Designing a nanobody against a Rad60/SUMO-like domain protein

The target is a Rad60/SUMO-like domain containing protein from Cannabaceae.

Target sequence: MDSNSNKRKSMEVAPGDDNDQDDDDGIPTLGITVLSQGTATSETYFQIKINCPLFKLLKTFCRHQNVDYKTMQFLYNGKRIHPKQTPKSLNMKDGDQIDAISHIDGGGAF

Starting nanobody, numbered sequentially along its chain: EVQLVESGGGVVQPGRSLRLSCAASGFEFSGSSMHWVRQAPGKGLEWIGNIDSSKDTDYNPSLKSLVTISRDDSTNTLYLQMNSLRAEDTAIYYCARETWLPSGDVTILDSWGKGTLVTVSS

Folding the sequences together gives this model.
């Protein structure tokens, strides 16, 4: 019987019970919600490793929502997320939110 | 149609234990990774932990001493055992299914139950 499928960990305090043969994924994960700001407001919950580029999460979100990444803007605390930034580099915490906003507002009136 | 139905919630005194169940249908439960997530009143979602198809578990480190996740693939049922409950454990508890196309680094929980309320109160 295999025992090495622990896939996610927090980056906080080390686990209390050890004996963790967690060889493949000693990297902590965070839960992050992407809040969609469109005609249909939605929340999509993700787990992501703290060292993973957020582009992977954002691309997965776009595929899940069937939208083109290029049509979207993603914000964390009001600031645009650069694709190579990681949850760790942004000092994100478990339960944090990313705002997903459509870039369809163009055309200058007037 | 994926269905997840949580049960076992209720009012419980601090220091007591409670076991929640999640009845699953409409998908191959035995091949799926399953999660528990909770939401306290006025708070965001807090991940509790998961159990994969090989019954290996992973937990939120802040909760790991208090919770145990298990599964019974013969009855398509997911369980959450909670011990030494505190008032701060008052929340709606959800079970959720992980997307069967995992990216390894990024995971989506794509199907959620309606939740079961646990109130820890004297």
């Amino acid at each position: 019987m295999d025992s090495n499928s622990n896939k996610r960990k927090s980056m906080e305090v080390a686990p209390g019970d050890d004996n963790d043969q967690d060889d493949d994924d000693g990297i902590p994960t965070l839960g992050i919600t992407v809040l969609s700001q469109g005609t249909a407001t939605s929340e999509t919950y993700f787990q992501i490793k703290i060292n993973c580029p957020l582009f992977k999460l954002l691309k997965t979100f776009c595929r899940h929502q069937n939208v083109d990444y290029k049509t979207m803007q993603f914000l964390y605390n009001g600031k645009r997320i650069h694709p190579k930034q990681t949850p760790k580099s942004l000092n994100m915490k478990d339960g944090d939110q990313i705002d997903a906003i459509s870039h369809i507002d163009g055309g200058g009136a007037f | 149609e994926v269905q997840l139905v949580e049960s076992g919630g209720g009012v419980v005194q601090p220091g007591r234990s409670l076991r929640l169940s999640c009845a699953a249908s409409g998908f191959e439960f035995s091949g799926s990774s399953m999660h528990w997530v909770r939401q306290a009143p006025g708070k965001g979602l807090e991940w509790i932990g998961n159990i994969d198809s090989s019954k290996d578990t992973d937990y939120n480190p802040s909760l790991k001493s208090l919770v145990t996740i298990s599964r019974d693939d013969s009855t398509n049922t997911l369980y959450l055992q909670m011990n030494s409950l505190r008032a701060e454990d008052t929340a709606i508890y959800y079970c959720a299914r992980e997307t069967w196309l995992p990216s390894g680094d990024v995971t989506i929980l794509d199907s959620w139950g309606k939740g079961t309320l646990v109130t820890v109160s004297s």

All structures and binding effects described here are predicted by computation, and none has been measured.

Q: What does the first trial, D58->R in the binder's CDR2, do?

A: It is predicted to stabilize the complex and becomes the running best. D58 rests against target N6, whereas R58 finds no lasting partner as the binder shifts. A positive charge may suit the target's acidic stretch from D22 to D25, though no direct contact establishes that here.

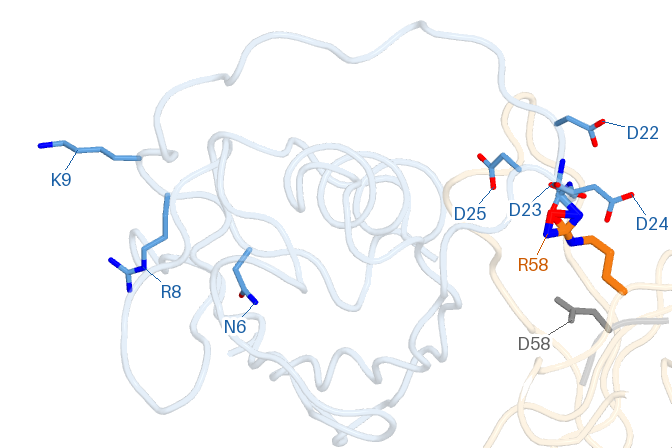
D58->R, with the old side chain gray, the new one orange, and target residues including N6 and D22 to D25 blue. The close-ups each come from a single predicted structure, whose polar contacts are dashed; some don't hold up in repeat predictions, and the text doesn't count them.

Q: How does V106->W in CDR3 fare?

A: The calculation strongly disfavors it. V106 nestles among target F46, I48, K56, L57 and T60, between a strand and a helix. With tryptophan the binder cannot be placed reliably, probably because the pocket is too small for the rings.

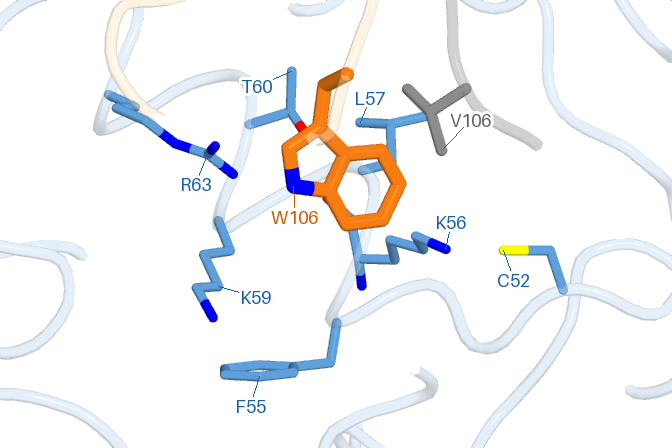
V106->W laid onto the earlier pose, near target K56, L57 and T60.

Q: What about R58->N + T107->W, in CDR2 and CDR3?

A: The pair is predicted to be very harmful and is dropped. Beforehand, R58 has no regular partner and T107 makes a backbone hydrogen bond with target Q47. The variant has no dependable binding arrangement, so contacts cannot show which replacement is responsible.

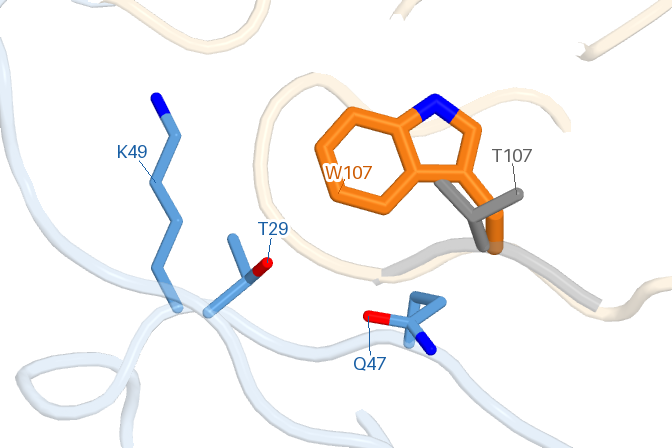
T107->W with target T29, Q47 and K49.

Q: What follows from D56->R + L101->H, also in CDR2 and CDR3?

A: The modelled interaction gets stronger, and both replacements join the running best. As the binder moves, R56 reaches target D22, where aspartate had no partner, while H101 gives up leucine's contact with target T60. Better charge matching is plausible, but neither replacement is tested alone.

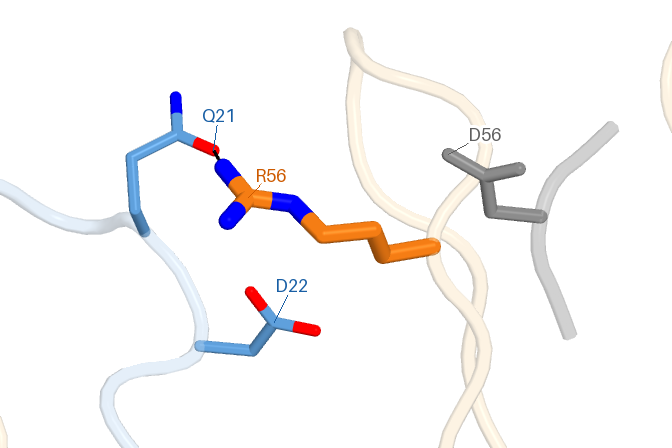
D56->R beside target Q21 and D22.

Q: How does the calculation judge I108->E in CDR3?

A: It is predicted to destabilize the complex, so isoleucine stays. Glutamate still lies against target T44, F46 and H64 and adds a hydrogen bond to H64, but binder V106 slips away from target T60. Burying a charge beside an aromatic ring may cost more than the new bond returns.

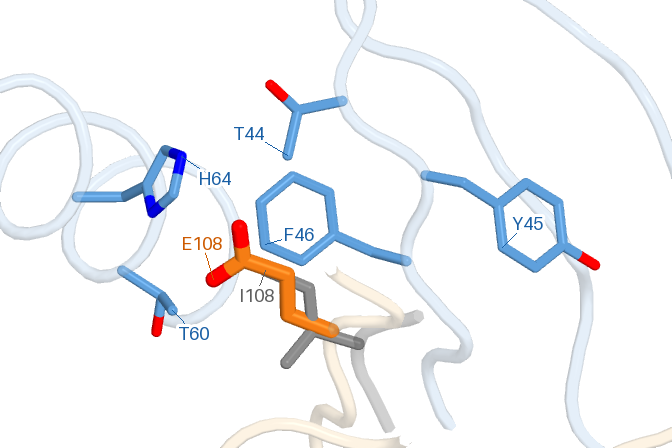
I108->E among target T44, F46, T60 and H64.

Q: What does T107->W do on its own?

A: It is predicted to be harmless but no help, and is not kept. Tryptophan preserves the backbone bond to target Q47 and spreads over target T29, Q47, I48 and K49. Touching more surface does not necessarily improve predicted binding.

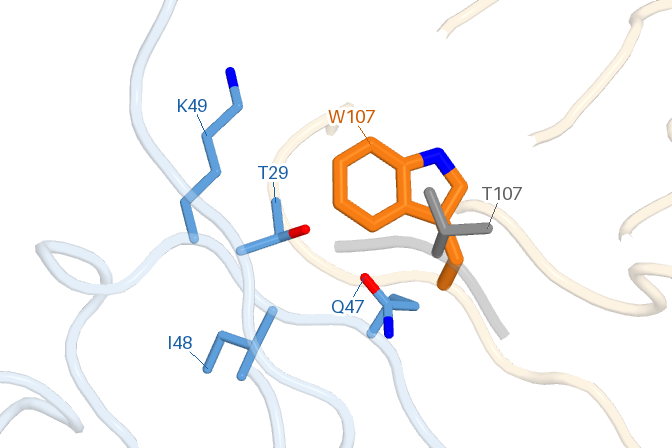
T107->W with target T29, Q47, I48 and K49.

Q: And N50->M + G104->P, in CDR2 and CDR3?

A: The modelled interaction is about as strong as before, and the running best stands. Position 50 has no consistent target contact either way. Proline loses glycine's faint touch on target K49, while binder D105 settles against that lysine.

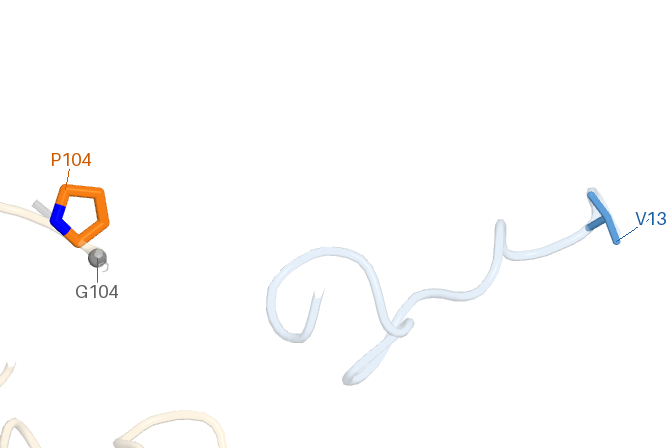
G104->P with target V13.

Q: What happens with R56->N in CDR2?

A: The calculation is indifferent, and arginine stays. Asparagine loses the contact with target D22, so that contact appears dispensable. The earlier gain may have come from removing the binder's aspartate, from H101, or from both.

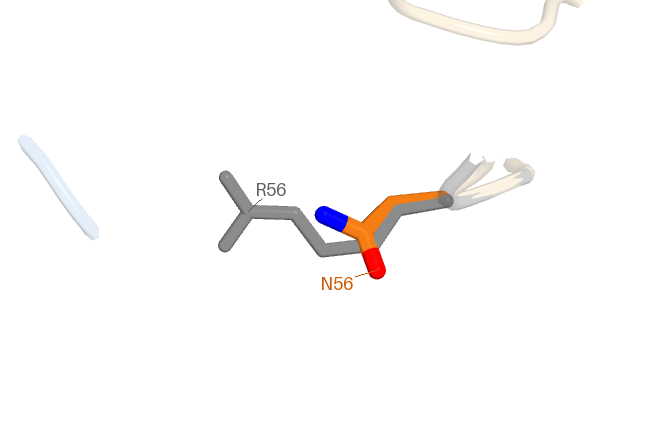
R56->N, with the old binder laid onto the new pose.

Q: How does D110->N in CDR3 turn out?

A: Predicted stability hardly changes, so it is left out. Aspartate has no firm contact here, while asparagine hydrogen-bonds to target H64. Such a bond may merely replace one with water.

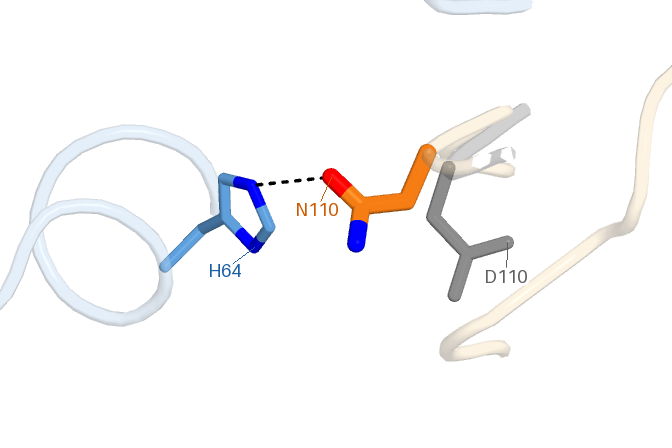
D110->N beside target H64.

Q: What comes of T107->W + I108->V, neighbors in CDR3?

A: The pair is predicted to be neutral and is not adopted. W107 again covers target T29 and Q47 to K49, and the smaller V108 keeps target F46 and H64 but loses T44. Binder D105 gains packing against target K49, while binder V106 leaves target T60. That same loss accompanied I108->E, which points to glutamate's charge as the likelier problem there.

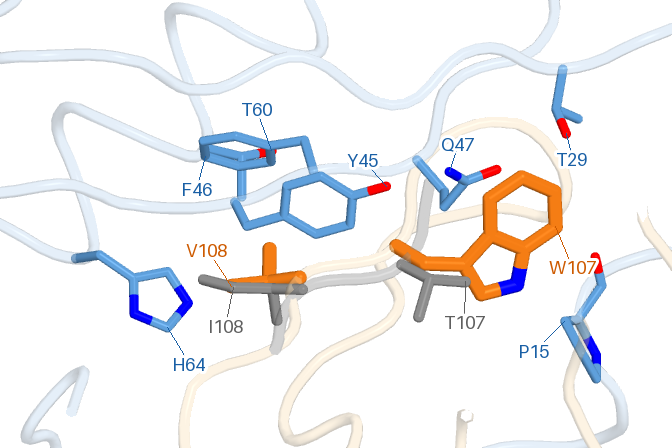
T107->W + I108->V with target residues including T29, F46, Q47 and H64.

Q: What is the effect of T99->S + P102->S in CDR3?

A: The calculation favors the pair, making this the running best. Neither position holds onto the target before or after, but binder H101 now leans on R63 and H64 of the target helix. The serines may let the loop settle differently, although their separate roles are unknown.

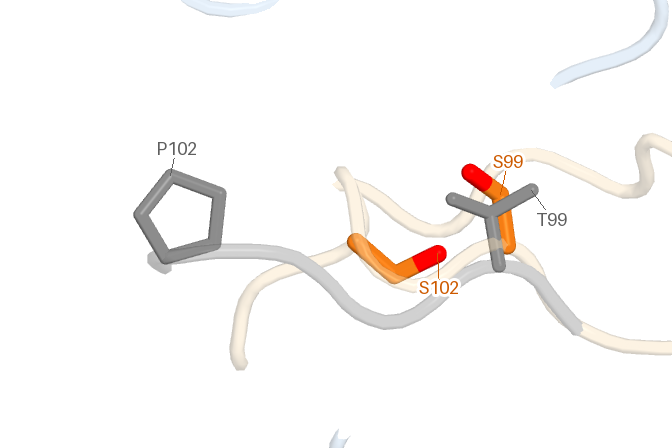
T99->S + P102->S, with the old binder laid onto the new pose.

Q: Where does L109->I in CDR3 lead?

A: The modelled interaction stays about level, and leucine remains. Both residues lie against target Y45 and bond to its backbone. Elsewhere, binder T107 gains packing with target Q47 and binder I108 with target T60, while binder R58 loses a contact it has by now formed with target D24.

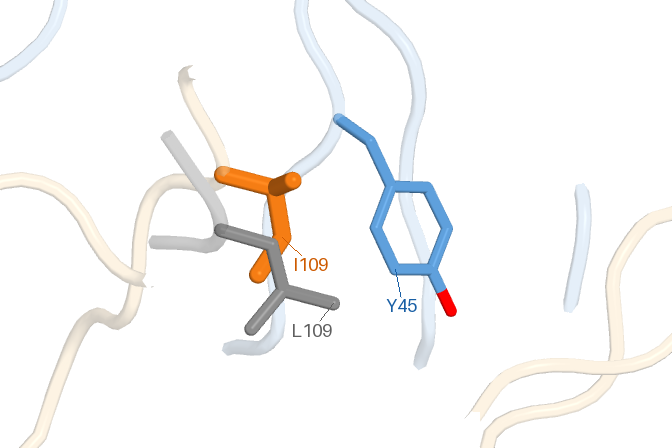
L109->I beside target Y45.

Q: How about S111->D, at the end of CDR3?

A: It is predicted to make little difference and is not carried forward. Neither side chain engages the target steadily. Neighboring binder D110 gains a hydrogen bond to target H64, another bond to this histidine without a computed benefit.

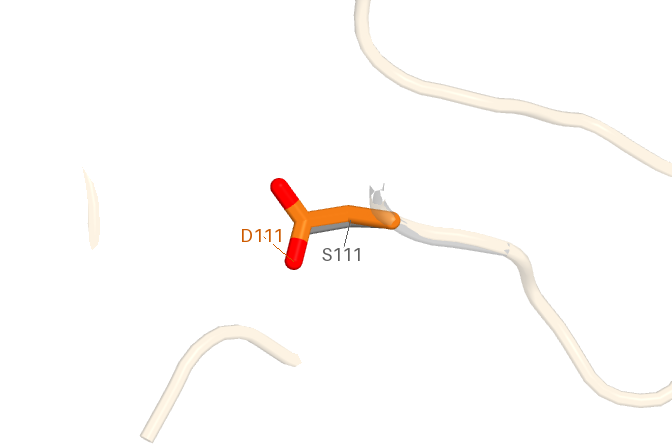
S111->D, with the old binder laid onto the new pose.

Q: What does G104->P + T107->W in CDR3 do?

A: The combination is predicted to be helpful and enters the running best. Position 104 only grazes target K49, before and after. W107 keeps the backbone bond and adds packing against target T29 and Q47, while binder D105 loses packing against target K56. Proline may stiffen the loop in a shape that suits tryptophan. Both appeared in neutral trials earlier, so the gain may depend on their pairing or on the serines now present.

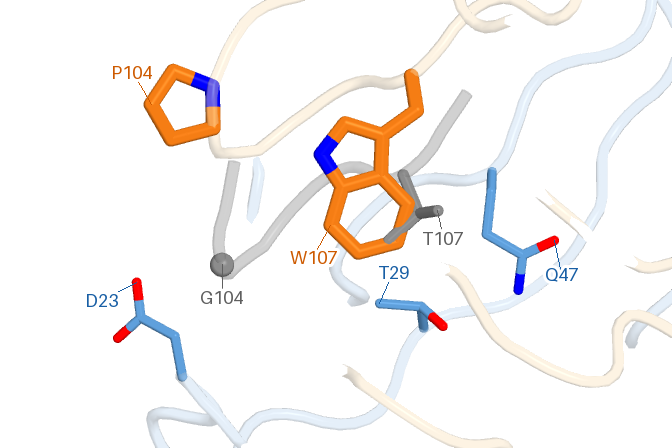
G104->P + T107->W with target D23, T29 and Q47.

Q: How does L109->V in CDR3 fare?

A: The modelled interaction gets much weaker, so leucine is retained. Valine keeps both the packing and the backbone bond with target Y45, and binder D110 parts from target H64. These contacts do not explain so large a drop, though the shorter side chain may cover the tyrosine less well.

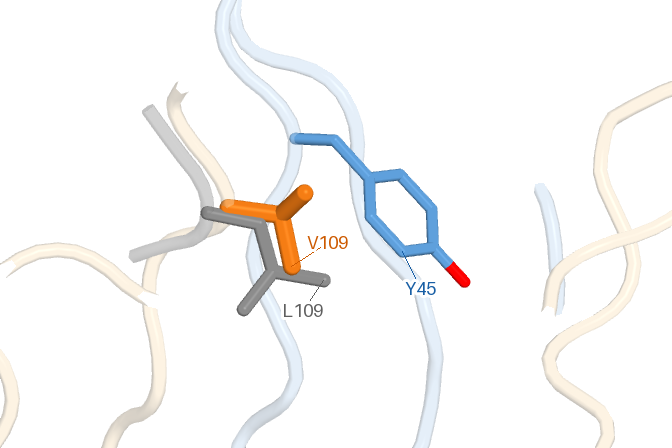
L109->V beside target Y45.

Q: What results from W107->Y in CDR3?

A: It is predicted to destabilize the complex greatly and is discarded. Tyrosine maintains the contacts with target Q47 but no longer reaches target T29. Threonine also lacked that contact yet matched tryptophan earlier, so any need for the larger ring seems specific to the present loop.

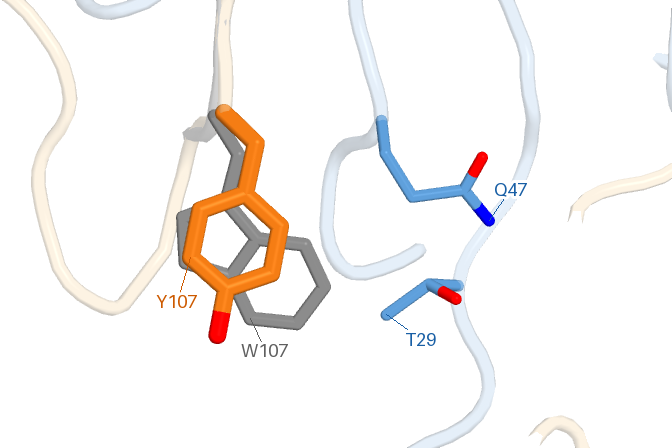
W107->Y with target T29 and Q47.

Q: What about R58->N + L109->I, in CDR2 and CDR3?

A: The calculation shows no clear preference, and the running best is unchanged. R58 now forms a salt bridge with target D24 and a hydrogen bond to the backbone of target I27, but sits near the positive target K49. Asparagine only brushes D24, so lost attraction and relieved repulsion may cancel. I109 keeps the contacts with target Y45. Binder D110 again leaves target H64, making that loss an unlikely explanation for the valine result.

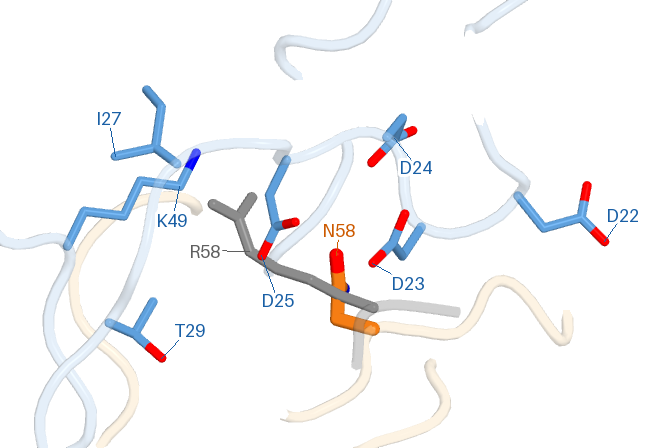
R58->N with target residues including D24, I27 and K49.

The best design overall carries D56->R + D58->R + T99->S + L101->H + P102->S + G104->P + T107->W. The calculation strongly favors it over the start and predicts its interface with confidence.

Final sequence: EVQLVESGGGVVQPGRSLRLSCAASGFEFSGSSMHWVRQAPGKGLEWIGNIDSSKRTRYNPSLKSLVTISRDDSTNTLYLQMNSLRAEDTAIYYCARESWHSSPDVWILDSWGKGTLVTVSS

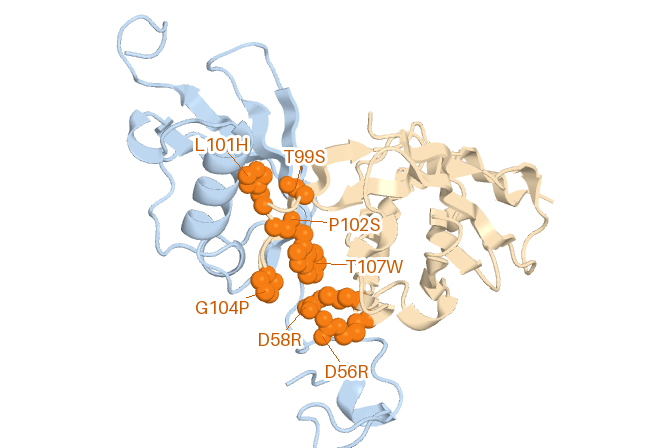
The whole final complex, with the target pale blue, the binder pale orange, and side chains that differ from the start as orange spheres.

The predictions favor a CDR3 that runs along the target's strand, with binder positions 105, 107 and 109 bonding backbone to backbone with target K49, Q47 and Y45. Binder D105 adds salt bridges to target K49 and K56. The favored side chains are a compact hydrophobic valine at 106, an aliphatic residue at 108, leucine or isoleucine at 109, and tryptophan at 107 in the loop carrying P104, S99 and S102. Binder H101 meets the target helix, while framework L45 and W112 flank target Y45 and framework W47 rests on target Q47.

Near the target's acidic loop, the predictions lean toward positive or neutral residues at binder 56 and 58 over aspartate. They argue against tryptophan at 106, glutamate at 108, valine at 109 and, in the final loop, tyrosine at 107. Extra hydrogen bonds to target H64 bring no predicted gain.